The starting design is a 123-residue nanobody that cannot be placed with confidence on its target, a bacterial alkylphosphonate uptake protein. Every structure here, and every gain or loss in binding, is computed rather than measured.

Target: MIVKDSNGTALADGDSVLVIKDLKVKGTSVTLKRGTLCKNIRLTDDEELIECNVEKVKGLVLRTEFLKKA

Starting design: QVQLQESGGGLVQAGDSLRLSCAASGRIYSNLVMGWFRQAPGKEREFVAASDGDNIIKDSVKGRFTISRNNAKNTVYLQMNSLKPEDTAVYYCVATYAYDEDGYDDPSEYQYWGQGTQVTVSS

Folding the sequences together gives this model.
């Protein structure tokens, strides 16, 4: 299983990614704005998903199609 | 890695109520959005409702349909009251992690789809 960003670039644990569009996050009023940096990602068992901590939200799961390797 | 199973569909008369349930299983992370789309014969898939911390209901069914969620069971419900023949459709449970802020009603924003449950409302 190879986890890839929106451009087809491989991702690994510890990588940083940028959010490429404004995203609604469940359970918060917060929108992740385009260009938000997510550091120290963790891969999941799903090739379309990574986990990271962003803007004090812990354990946030994001879709790789909305991410670009930083 | 999320599987969705709908239940509760059937044949009812106009004016009746019906409650749909959808259970999610597999590896479930806390920010999973769950909701409902429907597709009538010969028509495109249509957003019905989503539970993403707040409840979002399609305007045309607001007041008749309500969505609720039991997070401990990873289960979402669609309560459908005052059913009309135009509500006849296959109802799909849907889920995703995050979506375009303006795209909540776009089927392409949803990663996971159930098999669908038929709701038929006779006049």
């Amino acid at each position: 299983m190879i986890v890839k960003d929106s451009n087809g670039t491989a991702l690994a644990d510890g990588d940083s990614v940028l959010v490429i569009k404004d995203l609604k996050v469940k359970g918060t009023s917060v929108t992740l704005k385009r260009g938000t940096l997510c550091k120290n990602i963790r891969l999941t068992d799903d090739e379309e998903l990574i986990e990271c901590n962003v803007e004090k939200v812990k354990g946030l799961v994001l879709r790789t199609e909305f991410l670009k390797k930083a | 890695q999320v599987q969705l199973q709908e239940s509760g569909g059937g044949l009812v008369q106009a004016g009746d109520s019906l409650r749909l349930s959808c259970a999610a299983s597999g590896r479930i992370y806390s920010n999973l959005v769950m909701g409902w789309f429907r597709q009538a014969p010969g028509k495109e898939r249509e957003f019905v409702a989503a539970s993403d911390g707040d409840n979002i209901i399609k305007d045309s069914v607001k007041g008749r349909f309500t969505i609720s969620r039991n997070n401990a069971k990873n289960t979402v419900y669609l309560q459908m009251n005052s059913l009309k023949p135009e509500d006849t459709a296959v109802y799909y449970c849907v889920a995703t992690y995050a979506y375009d802020e303006d795209g909540y009603d776009d089927p392409s924003e949803y990663q996971y789809w159930g098999q669908g449950t038929q709701v038929t409302v006779s006049s």

Residues are numbered sequentially along each chain, not by an antibody scheme. Each candidate is built from and compared with the working design, the best one so far.

## Candidate 1

Q: Binder Tyr97, in CDR3, has no reliable contacts yet. With Y97L, would predicted binding get stronger?

A: No, it would weaken, and the starting design stays. The pose remains uncertain, so contacts cannot explain the loss.

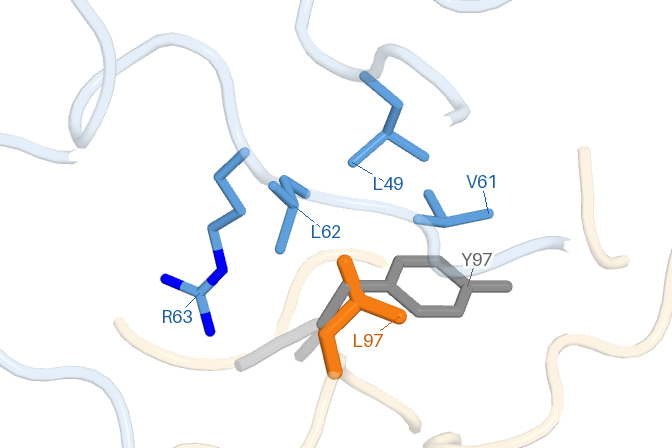
Y97L, with the old side chain gray, the new one orange, and target Leu49, Val61, Leu62 and Arg63 blue. In every panel, a dashed line is a polar contact in that particular model; a bond that most other predictions lack is treated as absent in the text.

## Candidate 2

Q: Binder Tyr99 and Glu109, in CDR3, have no established partners. Verdict on Y99L with E109Q?

A: Detrimental in the prediction, so neither is kept. An aromatic ring and a negative charge go together, and no dependable pose shows which matters.

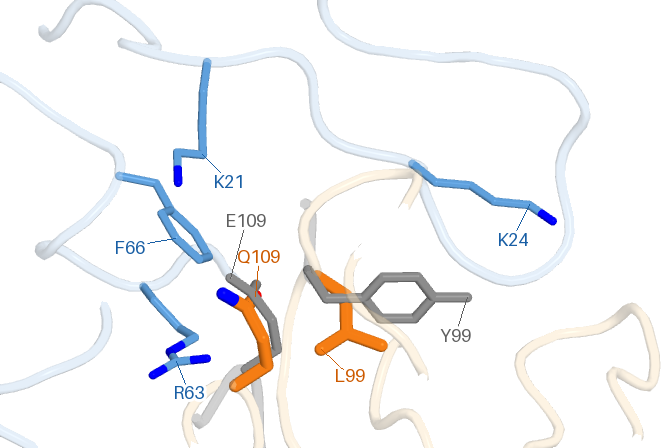
Y99L and E109Q with target Lys21, Lys24, Arg63 and Phe66.

## Candidate 3

Q: Binder Arg27 (CDR1) and Tyr97 lack assignable contacts. Do R27Y and Y97V together improve affinity?

A: No, predicted affinity drops, and both are discarded. The nanobody still has no clear placement, leaving the cause open.

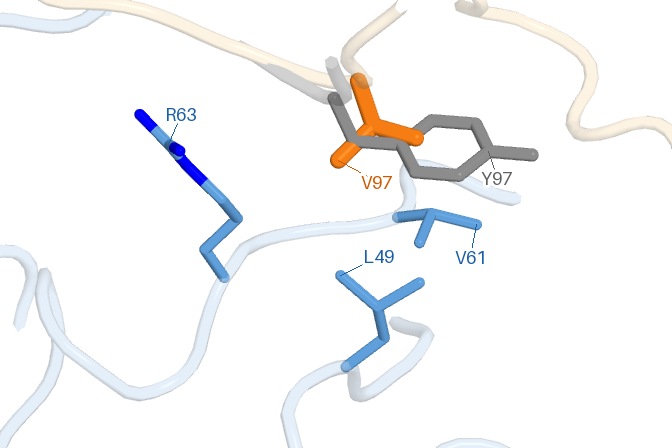
Y97V with target Leu49, Val61 and Arg63.

## Candidate 4

Q: The partners of binder Tyr97 and Tyr112, in CDR3, are unresolved. In what direction, if any, would Y97M with Y112N move binding?

A: Downward, as modelled, again without a reliable pose. The starting design stays. Every replacement of Tyr97 so far accompanies a loss, suggesting its ring is useful, though only Y97L isolates the position.

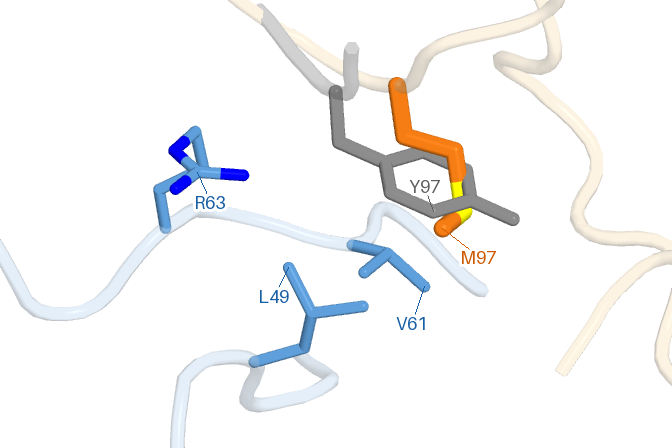
Y97M with target Leu49, Val61 and Arg63.

## Candidate 5

Q: Binder Asp52 and Gly53, in CDR2, have no defined contacts. If the binder carried D52E and G53D, would binding get stronger?

A: Yes, it is predicted to strengthen, and this becomes the working design. A confident pose appears: Glu52 lies against target Lys24, while Asp53 meets target Lys26 and hydrogen bonds to the Gly27 backbone. Added negative charge and reach plausibly suit this lysine-rich loop, though neither substitution can be credited alone.

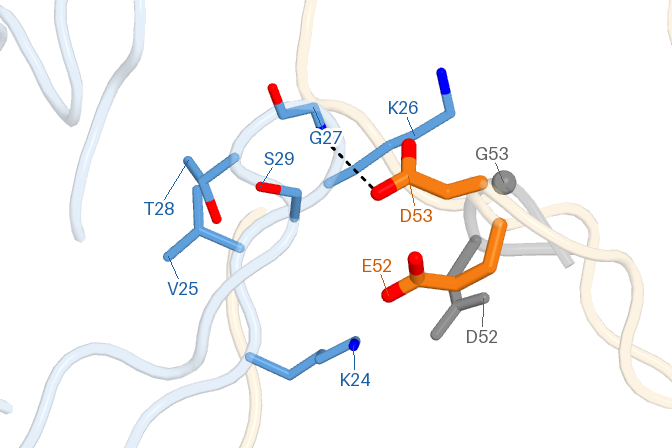
D52E and G53D with target Lys24 through Ser29.

## Candidate 6

Q: Binder Tyr99 rests against target Lys24, their backbones hydrogen bonded, while binder Tyr112 grazes target Asp46 and Leu49. Verdict on Y99S with Y112S?

A: Strongly detrimental to predicted binding, and both are dropped. The pose becomes uncertain. Serine can still form backbone bonds, so lost aromatic surface at one or both positions is the likelier cause.

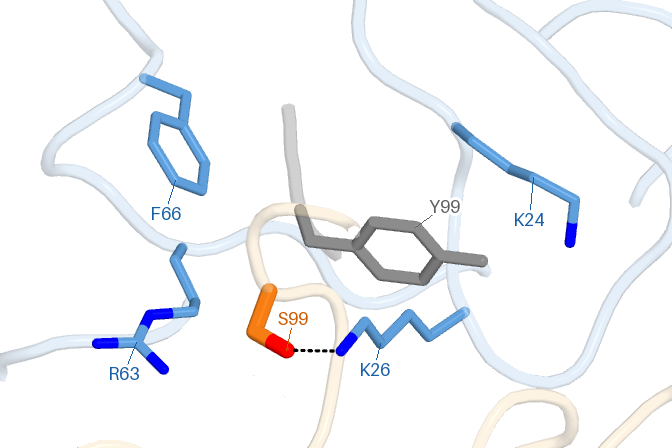
Y99S with target Lys24, Lys26, Arg63 and Phe66.

## Candidate 7

Q: Binder Ala98, in CDR3, only brushes target Lys24, Val25, Arg63 and Phe66. Does A98D improve affinity?

A: Yes, computed affinity improves, and A98D is carried forward. Asp98 fits against target Leu62, Arg63 and Phe66, with hydrogen bonds from its backbone to Arg63 and from its side chain to the Arg63 backbone. This closer fit apparently outweighs a lost salt bridge between binder Arg27 and target Asp45.

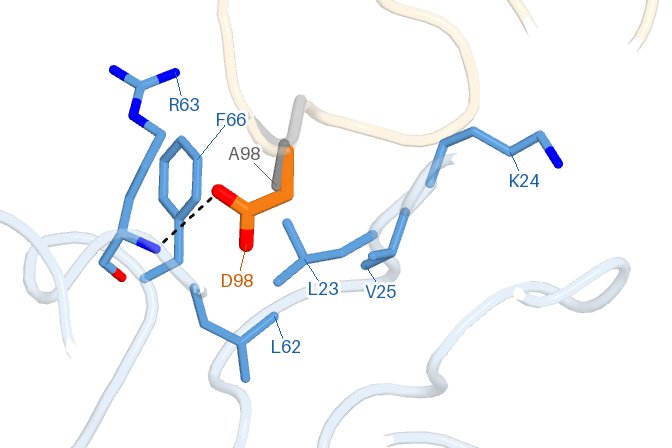
A98D with target Lys24, Val25, Leu62, Arg63 and Phe66.

## Candidate 8

Q: Binder Asp98 sits against target Leu62, Arg63 and Phe66, hydrogen bonding with Arg63. Which way, if any, would D98S move binding?

A: Sharply downward in the prediction, so Asp98 stays. Ser98 retains only the bond from its own backbone to target Arg63. A small neutral hydroxyl probably cannot match the carboxylate's reach and hydrogen bonding.

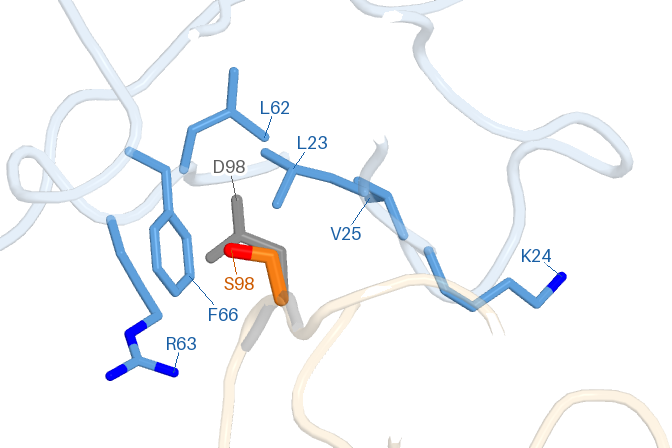
D98S with target Leu62, Arg63 and Phe66.

## Candidate 9

Q: Binder Gln111, in CDR3, leans on target Arg63. With Q111R, would binding get stronger?

A: No, it is expected to weaken greatly, and Gln111 stays. Arg111 forms salt bridges with target Asp46 and Glu48 and lies against Glu48, but leaves Arg63. Binder Glu109 also loses its salt bridge to target Lys21. The new pairings may not repay the lost packing or the cost of a positive charge near target Arg63.

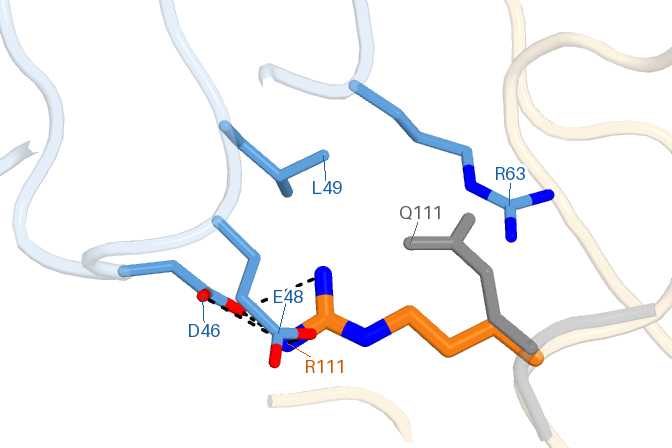
Q111R with target Asp46, Glu48, Leu49 and Arg63.

## Candidate 10

Q: Binder Tyr97 now covers target Leu49 and Val61. Verdict on Y97R?

A: Highly detrimental, as computed, and Tyr97 is retained. No trustworthy pose remains. These nonpolar strand residues probably suit a broad ring better than a charged chain, and the earlier losses with leucine, valine and methionine suggest hydrophobicity alone is insufficient.

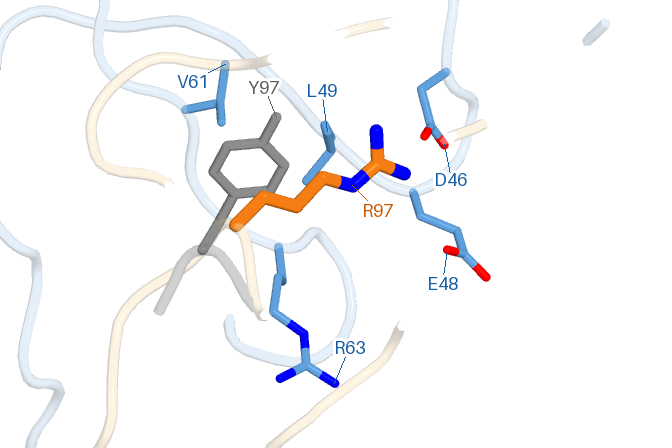
Y97R, laid onto the earlier design's pose, with target Asp46, Glu48, Leu49, Val61 and Arg63.

## Candidate 11

Q: Binder Leu32 (CDR1) skims target Lys26, and binder Asp100 (CDR3) lies against target Lys21 in a salt bridge. Do L32F and D100Y improve affinity?

A: No, predicted affinity drops steeply, and neither is kept. The placement becomes unreliable. Either ring might crowd the interface, or position 100 may prefer an acid; the pair cannot separate these possibilities.

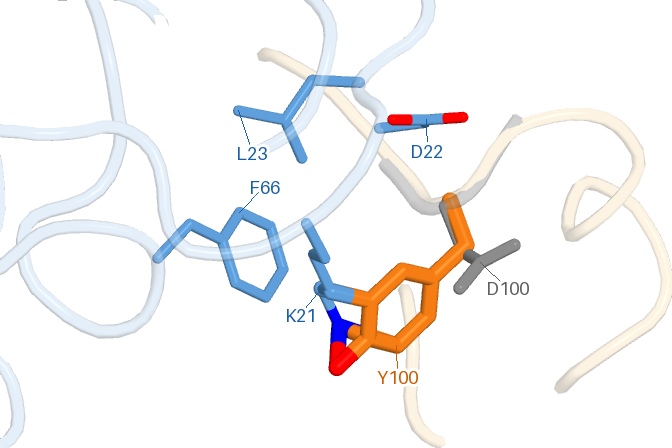
D100Y with target Lys21, Asp22, Leu23 and Phe66.

## Candidate 12

Q: In CDR1, binder Tyr29 contacts target Thr44, Leu49 and Val61. Binder Asn31 nestles against target Val25, Lys26 and Leu60 and hydrogen bonds to the Val61 backbone. In what direction, if any, would Y29L with N31R move binding?

A: Far downward, as modelled, leaving the working design unchanged. New contacts cannot be assigned. Leucine offers less surface than tyrosine, and arginine brings bulk and like charge toward target Lys26; either could be responsible.

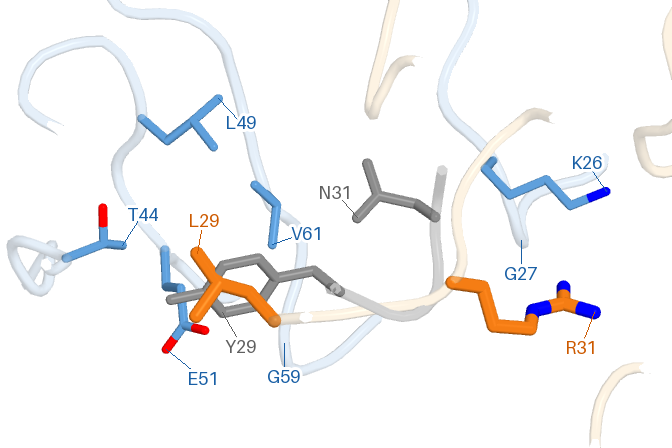
Y29L and N31R with target Lys26, Thr44, Leu49 and Val61.

## Candidate 13

Q: Binder Tyr29 rests on target Thr44, Leu49 and Val61, while binder Asp53 engages target Lys26 and the Gly27 backbone. With Y29F and D53E, would binding get stronger?

A: No, predicted binding would weaken greatly, so both are dropped. Although the substitutions are conservative, the pose loses definition. The missing hydroxyl may matter, or the longer acid may overshoot its backbone partner.

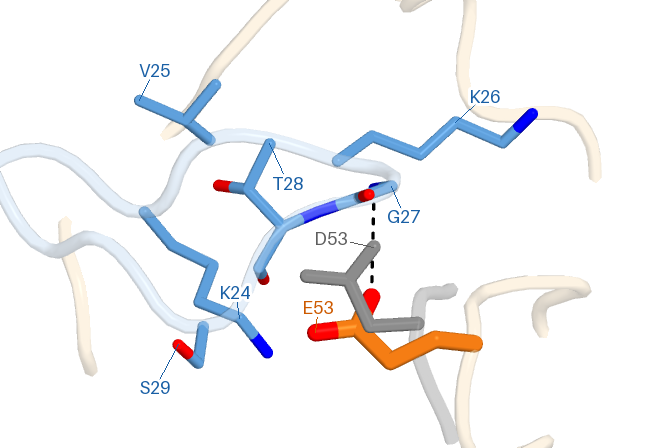
D53E with target Lys24 through Ser29.

## Candidate 14

Q: Binder Tyr29 touches target Thr44, Leu49 and Val61, and binder Asp98 engages target Leu62, Arg63 and Phe66. Verdict on Y29L with D98S?

A: Severely detrimental in the prediction, and neither is adopted. There is no convincing pose. D98S causes a large loss by itself, so this says little about Leu29.

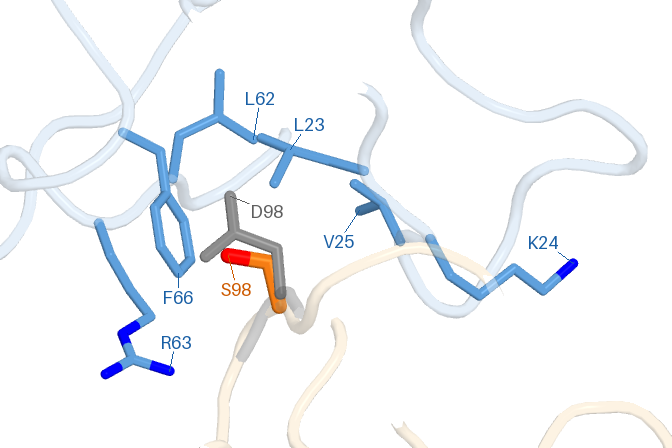
D98S with target Lys24, Leu62, Arg63 and Phe66.

## Candidate 15

Q: Binder Tyr29 lies across target Thr44, Leu49 and Val61, while binder Leu32 just reaches target Lys26. Do Y29N and L32G improve affinity?

A: No, modelled affinity falls sharply, and the working design stands. The pose is unresolved. Asparagine probably covers the largely nonpolar patch poorly, and glycine may loosen CDR1, but neither effect is isolated.

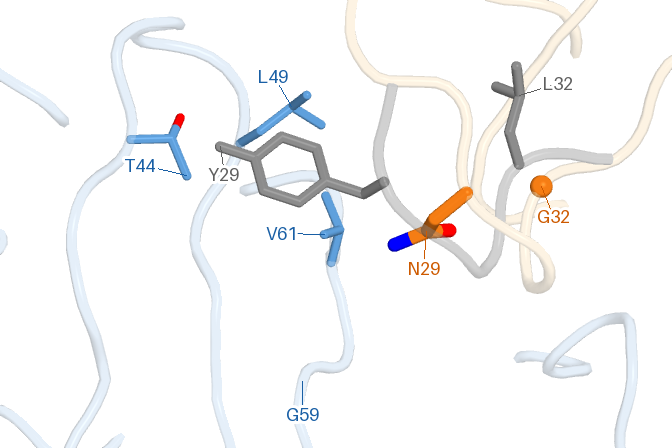
Y29N and L32G with target Thr44, Leu49, Gly59 and Val61.

## Candidate 16

Q: Binder Tyr99 lies along target Lys24 and pairs with its backbone. Which way, if any, would Y99E move binding?

A: Steeply downward, by prediction, so Tyr99 stays. No clear pose emerges. Although glutamate could attract lysine, this position seems to need a ring against the lysine's hydrocarbon stem, consistent with the candidates containing Y99L and Y99S.

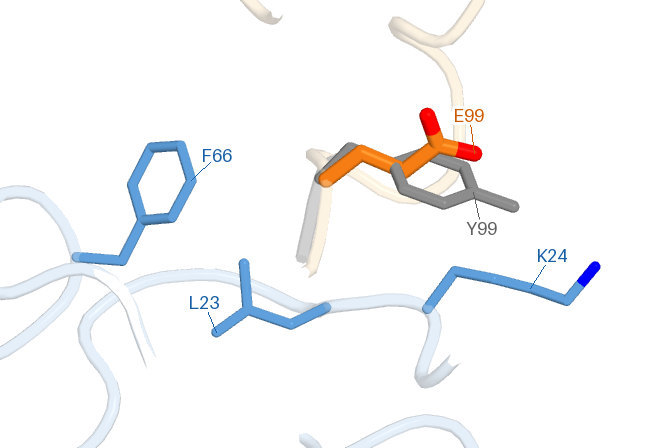
Y99E with target Leu23, Lys24 and Phe66.

## Candidate 17

Q: Binder Glu52 now rests against target Lys26. If the binder carried E52Y, would binding get stronger?

A: No, computed binding would be far weaker, and Glu52 stays. Tyr52 still contacts Lys26. Binder Asp98 gains a salt bridge to target Arg63 but leaves Leu62, and binder Tyr112 gains a hydrogen bond to target Asp46. These contacts do not readily explain the loss; removing negative charge beside the lysine-rich loop might.

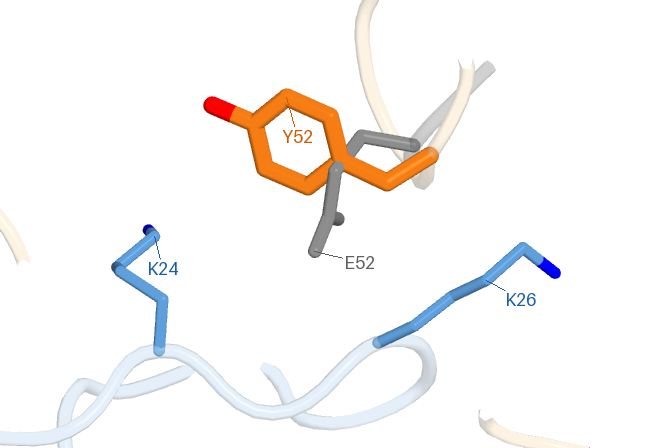
E52Y with target Lys24 and Lys26.

## Candidate 18

Q: Binder Asp100 and Glu109 both form salt bridges with target Lys21. Asp100 also lies against that lysine, and the Glu109 backbone hydrogen bonds to target Arg63. Verdict on D100E with E109Q?

A: Beneficial to predicted binding, and both are kept. Glu100 contacts target Lys21 and Phe66, and Gln109 retains the backbone bond, but neither forms a salt bridge with Lys21. The longer acid's reach to Phe66 may help, though neither substitution is tested alone. Binder Asp98 trades contact with target Leu62 for a salt bridge to Arg63, but that also happens with E52Y, so it cannot by itself explain the gain.

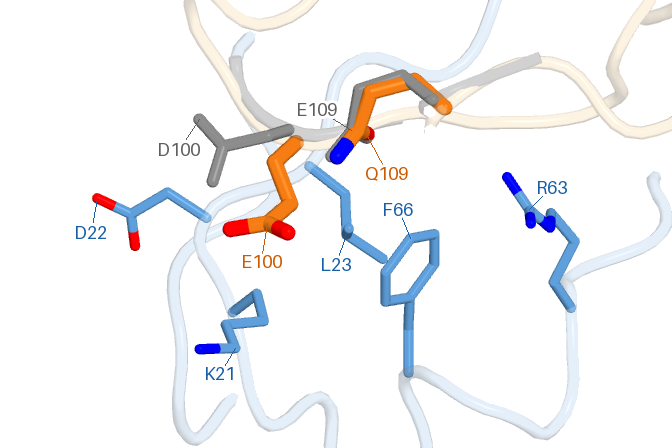
D100E and E109Q with target Lys21, Arg63 and Phe66.

## What the target wants

Candidate 18 is the best design overall. Carrying D52E, G53D, A98D, D100E and E109Q, it has a confidently modelled interface and is predicted to bind far better than the start.

Final design: QVQLQESGGGLVQAGDSLRLSCAASGRIYSNLVMGWFRQAPGKEREFVAASEDDNIIKDSVKGRFTISRNNAKNTVYLQMNSLKPEDTAVYYCVATYDYEEDGYDDPSQYQYWGQGTQVTVSS

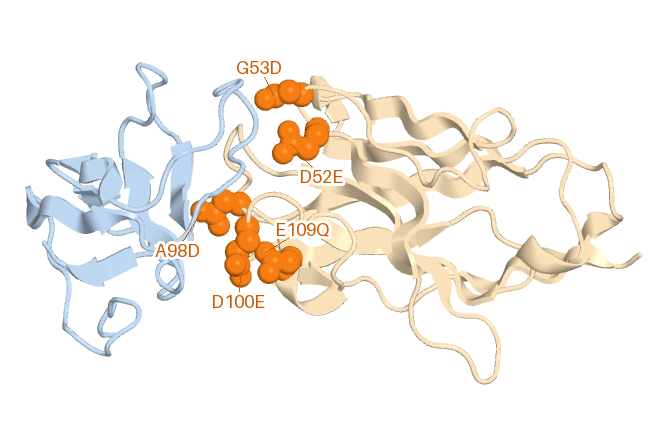
The final complex, with the target pale blue, the binder pale orange and side chains that differ from the start as orange spheres.

In CDR2, the predictions favor glutamate at 52 and aspartate at 53, facing target Lys26 and the Gly27 backbone. In CDR1, they favor keeping Tyr29 on target Val61 and the compact, polar Asn31 at its backbone, although the evidence comes only from paired substitutions.

In CDR3, they favor tyrosine at 97 over target Leu49 and Val61, aspartate at 98 against target Arg63 and Phe66, and tyrosine at 99 along target Lys24. Binder Glu100 and Gln109 are favored as a pair, and neutral Gln111 suits target Arg63. Binder Thr96 and Glu101, never varied, add hydrogen bonds, the former to target Arg63 and the latter to target Asp22 and Thr31.

The predictions argue against removing the rings at binder positions 97 and 99, shrinking Asp98, replacing Glu52 with tyrosine, or placing arginine at 97 or 111. Salt bridges alone are a poor guide here: charge appears to help most when it comes with close packing and hydrogen bonds to the target's backbone.